# A nanobody against head-tail joining protein

The target was head-tail joining protein: MILMAANFKPSDFSRKVELGSPQSHKTGAGINITSFVPAYSLHFKQQKRTLTQQYTLVGTRLDNSITVIVRHDVRNASQQQARIDGIVYDISDISPDDSNDAIRYDYLTLVKTTKGA

The starting nanobody, numbered sequentially along its chain, was: EVQLVESGGGLVQPGGSLTLSCAASGSDIGIRTAAWYRQAPGKKRELVAGIRLSGTTYYMDSVKGRFTISRDNAKNSVYLQMNSLRAEDTAVYYCTALIFSLRTGLASYYWGQGTLVTVSS

Every structure and binding outcome described here came from computation, and none was measured.

## R52 in CDR2 and Y109 in CDR3

Step 1 made the binder substitutions R52S and T56V, which seemed to hurt predicted binding. In the parent, the best design so far, R52 hydrogen-bonded to the backbone of target A77, Q79 and I91 and lay against S92 and I94. Binder T56 only grazed target D93. The variant could not be placed reliably, plausibly because serine is too short to span the backbone sites that arginine reached.

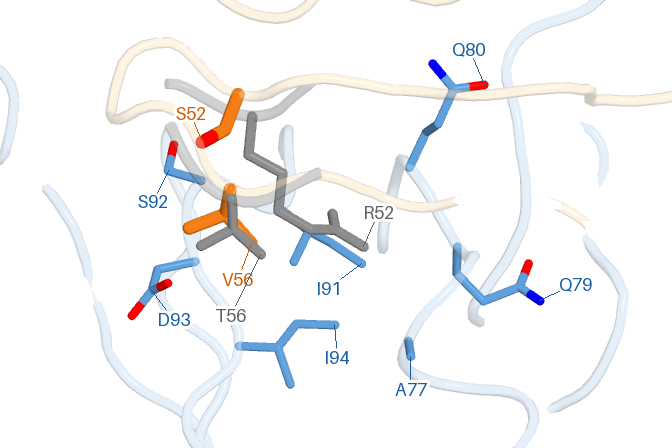
R52S and T56V are overlaid on the parent's pose near target A77, Q79, I91 and D93, with old side chains gray, new ones orange and target residues blue. These views use one predicted model apiece and draw its polar contacts as dashes; the discussion ignores those that don't recur across predictions.

In step 2, R52Y, A107V and Y109R compromised predicted affinity. Binder Y109 had rested against target P22, Q81 and T113 and hydrogen-bonded to D90, whereas A107 had only brushed target T113. No dependable binding mode emerged. Tyrosine probably could not reproduce the bonds of R52, but with two well-connected residues replaced together, the loss could not be assigned to either.

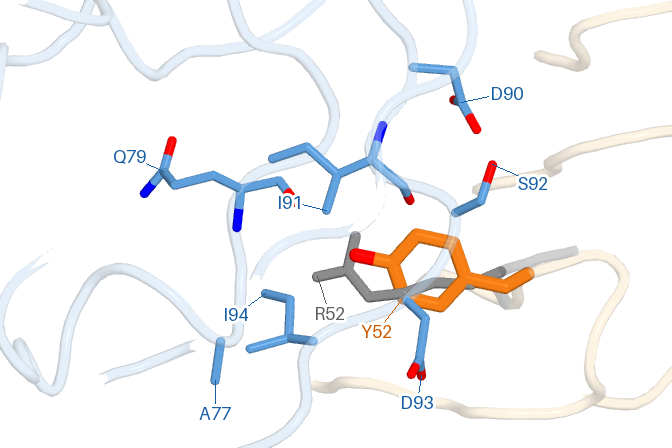
R52Y is overlaid on the parent's pose beside target A77, Q79 and I91.

The computed binding call for L106M and Y109E in step 3 was a loss. Binder L106 had lain against target K115, and the variant's own contacts were uncertain. Glutamate at 109 would bring a negative charge to where tyrosine had bonded with target D90, so repulsion was a reasonable explanation.

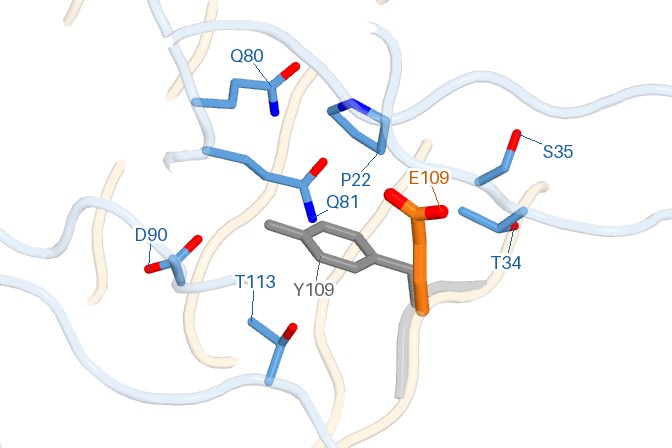
Y109E is overlaid on the parent's pose near target P22, Q81, D90 and T113.

## The target strand from D90 to I94

Judged against the parent, T33R and A107V in step 4 conferred diminished binding in the model. T33, in the binder's CDR1, had sat against target D90 and hydrogen-bonded to it. Arginine might have been expected to pair with that aspartate, yet no convincing complex formed. The long side chain may have lacked room, although the valine could also have contributed.

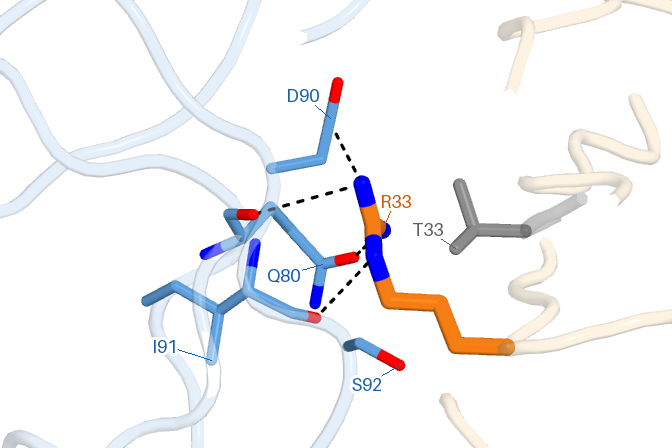
T33R is shown with target Q80, D90, I91 and S92.

Step 5 combined S54N, L106E and Y109Q, which appeared to weaken modelled binding. Binder S54 had hydrogen-bonded to target D93, so both aspartates of this strand faced new partners, while the leucine beside target K115 became an acid. The variant's position was unresolved. Any attraction between glutamate and that lysine was apparently too little to compensate.

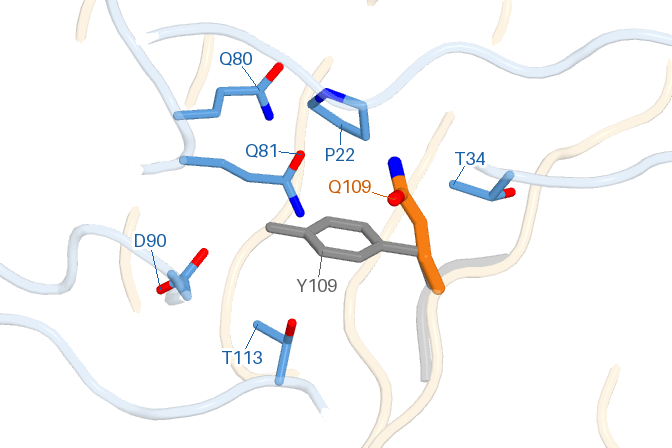
Y109Q is overlaid on the parent's pose among target P22, Q81, D90 and T113.

In step 6, S54Q and Y109S lowered predicted affinity. The partners of target D93 and D90 were again replaced, and again no trustworthy arrangement was found. Glutamine may have been too long for the close contact at 54, and serine too short to reach target P22 and D90 from 109.

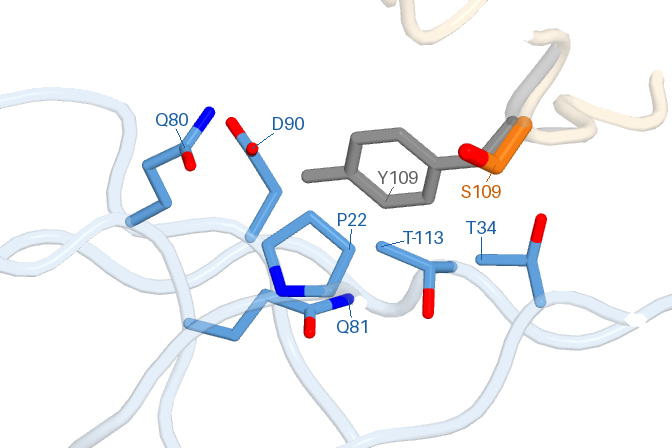
Y109S is overlaid on the parent's pose near target P22, Q81 and D90.

For T33N and R52F in step 7, the computed call was a loss. The parent had used T33 to bond with target D90 and R52 to hold the target backbone. Phenylalanine's side chain cannot donate hydrogen bonds, which offered a likely cause, but the modelled complex was too uncertain to confirm it.

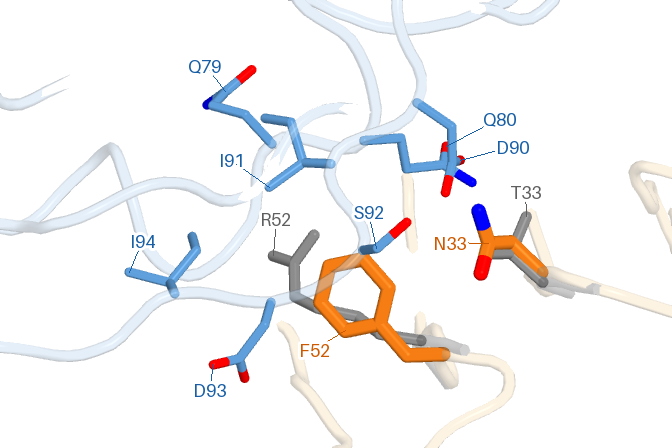
R52F and T33N are overlaid on the parent's pose beside target Q79, D90, I91 and S92.

Compared with the parent, R32N and T56V in step 8 conferred improved predicted binding. Binder R32 had skimmed target R61, a like charge, whereas N32 settled against target S92 and hydrogen-bonded to it. V56 made no lasting contact. Elsewhere, binder Y37 gained contact with target P22, binder L53 with target L62, and the S54 backbone bonded to target D93. In exchange, T33 lost its contacts with target D90, and S54 no longer pressed against D93.

Trading a possible repulsion for a hydrogen bond could explain the gain, although neither substitution was tested alone. Both were carried forward in the new parent.

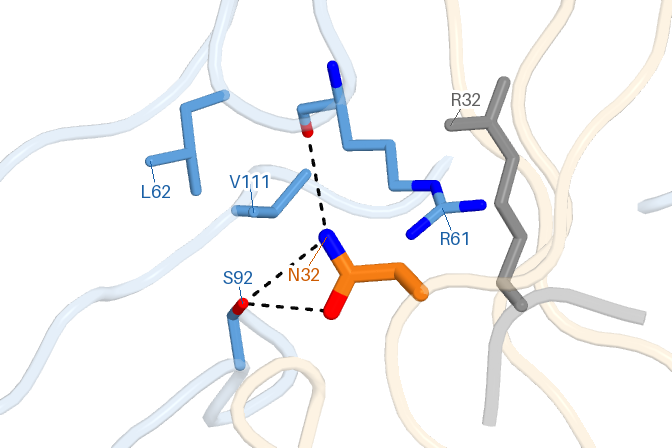
R32N is shown with target R61, L62, S92 and V111.

## The target's R61 loop, short helix and tail

Step 9 introduced I31L, F100V and A107R, which seemed to hurt predicted binding badly. Target R61 had bonded to the backbone of binder I31 and lain against F100, while the backbone of binder A107 had bonded to target T114. The variant had no reliable placement. Backbone bonds need no particular side chain, but the changes in bulk may have shifted the loops that presented them.

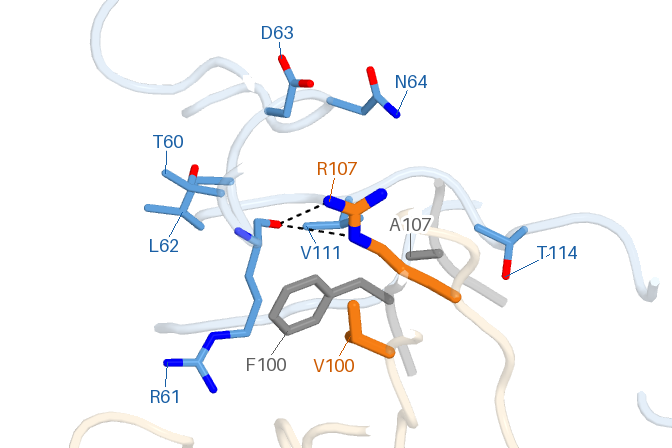
A107R and F100V are shown with target R61, L62, N64 and T114.

In step 10, Y58T and G105P severely compromised modelled affinity. Binder Y58 had leaned on S78 in the target's short helix, and G105 had lightly touched target N64. With no credible complex to inspect, two explanations remained open: threonine lacked the reach of the ring, or proline restricted a CDR3 backbone that needed glycine's freedom.

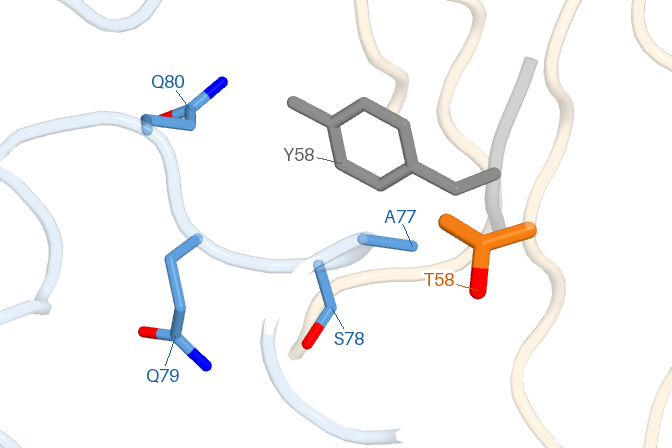
Y58T is shown with target A77, S78, Q79 and Q80.

The computed call for R52S and S108A in step 11 was a large loss. The pair removed the arginine that bridged target A77, Q79 and I91, along with the serine hydroxyl that bonded to target T114. The binding geometry became uncertain. The result echoed the earlier replacements of R52, though this step could not separate the two effects.

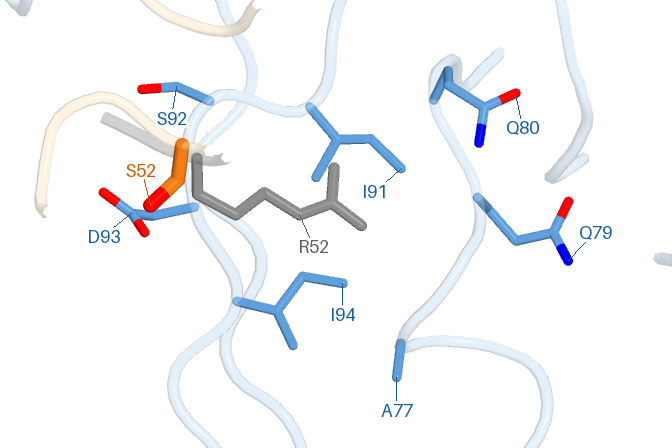
R52S is overlaid on the parent's pose near target A77, Q79, I91 and S92.

Judged against the parent, F100Q, S108A and Y109R in step 12 conferred improved binding in the model. Binder Q100 kept the contact that phenylalanine had made with target R61 and added a hydrogen bond to its backbone. A108 gave up serine's bonds to target T114 and only skimmed the tail. Binder Y109 had lain against target P22 and D90, with a backbone bond to T114. R109 still met P22, formed a salt bridge with D90 and bonded through its backbone to T113.

Arginine plausibly suited this site because it offers both a hydrocarbon stem for packing and a positive tip for aspartate, but the gain belonged to all three substitutions, which entered the parent together. Their acceptance suggested that replacing R52 had weighed more than Y109R or S108A in steps 2 and 11.

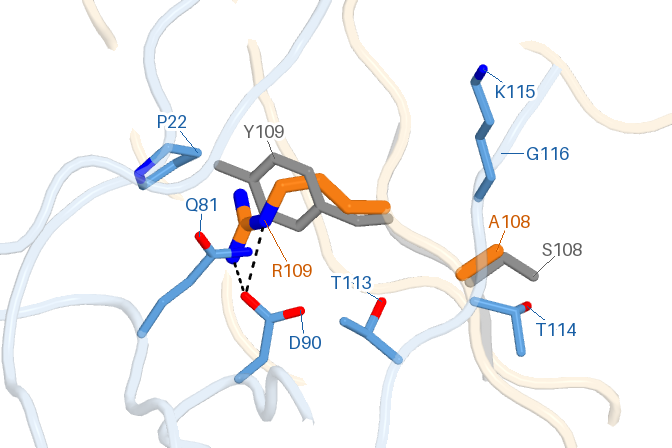
Y109R and S108A are shown with target P22, D90, T113 and T114.

## CDR2 and the neighbouring loops

Step 13 paired R52Q with G105R, which appeared to do considerable harm to predicted binding. The backbone of binder G105 had bonded to target N64, and a large side chain may have disturbed that part of the loop. Glutamine, though polar, is shorter than R52 and has fewer donors for the target backbone. The variant could not be positioned with confidence.

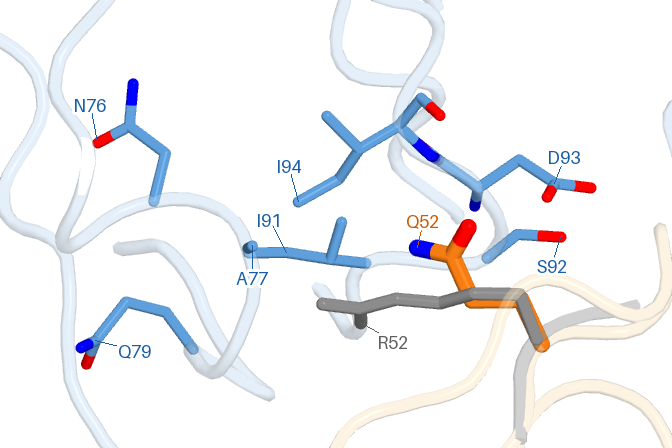
R52Q is overlaid on the parent's pose beside target N76, A77, Q79 and I91.

In step 14, L53Q, S54D and L106N sharply reduced predicted affinity. Binder L53 had nestled against target R61 and L62 and shared a backbone hydrogen bond with S92, but Q53 merely grazed S92 and D93. Binder S54 had bonded to target D93 through both backbone and side chain, whereas D54 held no stable contact. Position 106 remained peripheral.

The disruption spread, as binder T33 lost its packing with target S92, R52 its packing with target D93, and Q100 its bond to target R61. Repulsion between the aspartates and removal of the hydrophobic leucine may together have loosened CDR2.

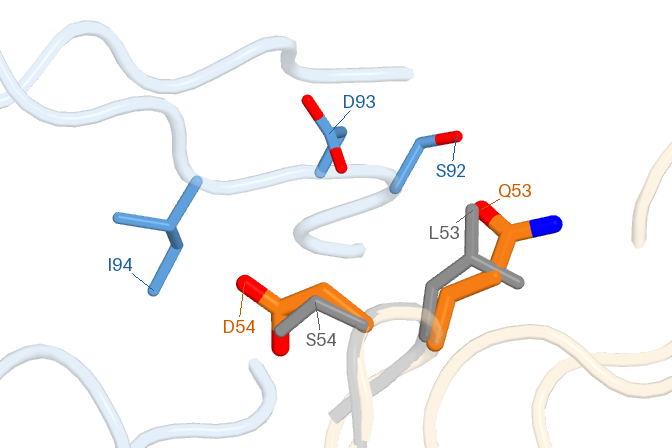
L53Q and S54D are shown near target S92, D93 and I94, with the parent overlaid on the variant's pose.

For R52E and L98R in step 15, the computed call was a heavy loss. Binder L98 had rested on target D90 and V111, and arginine may have fitted poorly beside the valine. Glutamate at 52 reversed the charge and offered no donors to the target's backbone carbonyls. Both explanations were inferences, since no clear binding mode remained.

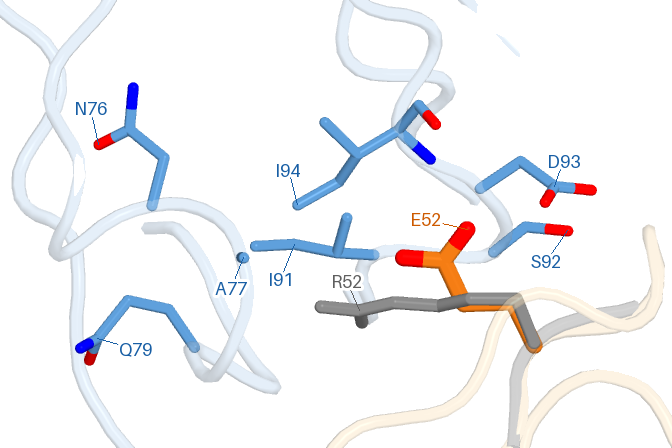
R52E is overlaid on the parent's pose near target A77, Q79 and I91.

Relative to the parent, Y58R, L98F and L106I in step 16 conferred greatly diminished predicted binding. Binder L106 had hardly met target N64, so suspicion fell more on the ring removed from beside target S78 and the bulk added near D90 and V111. The variant's placement was too doubtful to distinguish these causes.

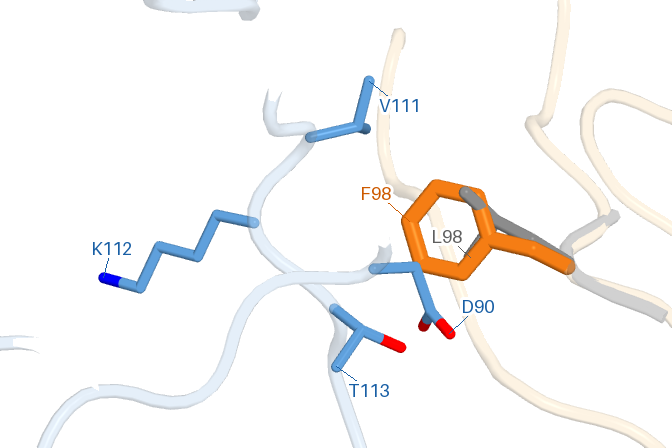
L98F is overlaid on the parent's pose with target D90, V111, K112 and T113.

Step 17 made I31Y and R52N, which seemed to hurt modelled binding markedly. Binder I31 had made only glancing contact with target R61 in this parent, while R52 still held its backbone network. No settled complex emerged. Asparagine probably fell short of those sites, although crowding by tyrosine could not be excluded.

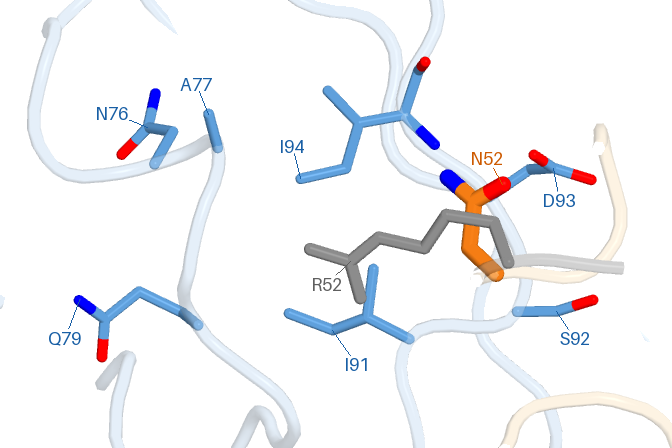
R52N is overlaid on the parent's pose among target A77, Q79, I91 and I94.

In step 18, S54K, Y58Q and Y110V strongly compromised predicted affinity. Binder Q58 preserved the contact with target S78, but K54 lost serine's bonds to target D93, and V110 lost tyrosine's packing against target G116 and A117. Binder T33 also parted from target S92. Lysine formed no lasting pair with D93, suggesting that fit mattered more than complementary charge at 54.

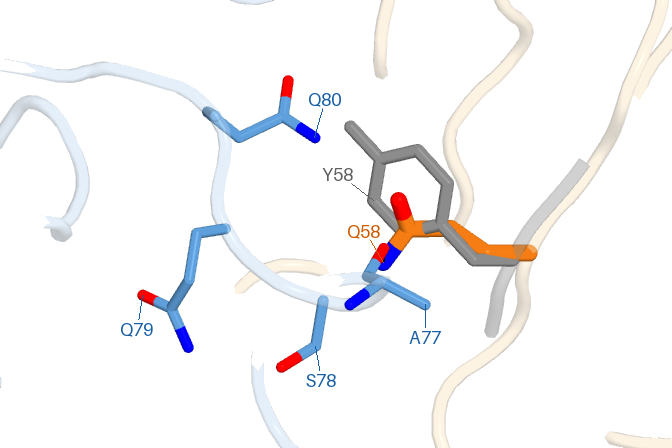
Y58Q is shown with target A77, S78, Q79 and Q80.

## The whole interface

The best design came from step 12 and carried R32N, T56V, F100Q, S108A and Y109R: EVQLVESGGGLVQPGGSLTLSCAASGSDIGINTAAWYRQAPGKKRELVAGIRLSGVTYYMDSVKGRFTISRDNAKNSVYLQMNSLRAEDTAVYYCTALIQSLRTGLAARYWGQGTLVTVSS

Its predicted binding was far better than that of the starting nanobody, and its interface was modelled with moderate confidence.

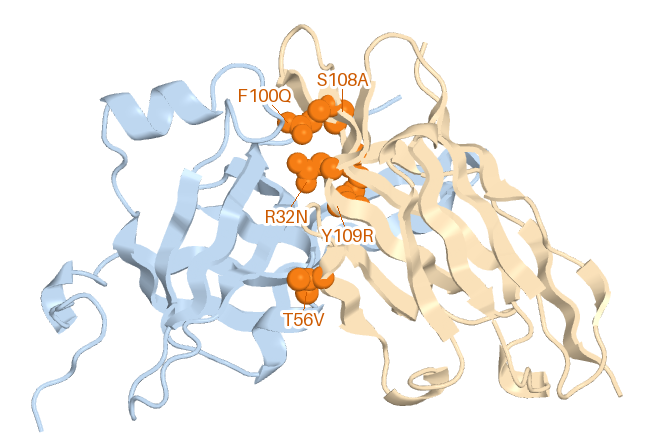
The final complex is shown with the target pale blue, the binder pale orange and side chains that differ from the start as orange spheres.

The predictions favored a binder that gripped the target strand from D90 to I94. Arginine at binder position 52 had the most consistent support, since every variant lacking this long, donor-rich side chain fared worse. Beside it, the favored residues were a hydrophobic leucine at 53 for target R61 and L62, a small serine at 54 for D93, and tyrosine at 58 for S78. In CDR1, neutral N32 and compact T33 met target S92.

In CDR3, the predictions favored leucine at 98 against target D90 and V111, glutamine at 100 for the R61 backbone, and arginine at 109 for P22 and D90. Small residues at 105 and 107 supplied backbone bonds, and Y110 covered the target's tail. Framework residues Y37, L47 and W111 completed the surface around target P22, S24, T34 and Q80, but were never varied.

The predictions disfavored replacing R52, placing larger or charged residues at 54, adding bulk at 98, 105 or 107, and putting an acidic or shorter neutral side chain at 109. Because every step changed several residues, each of these preferences remained an inference from combinations.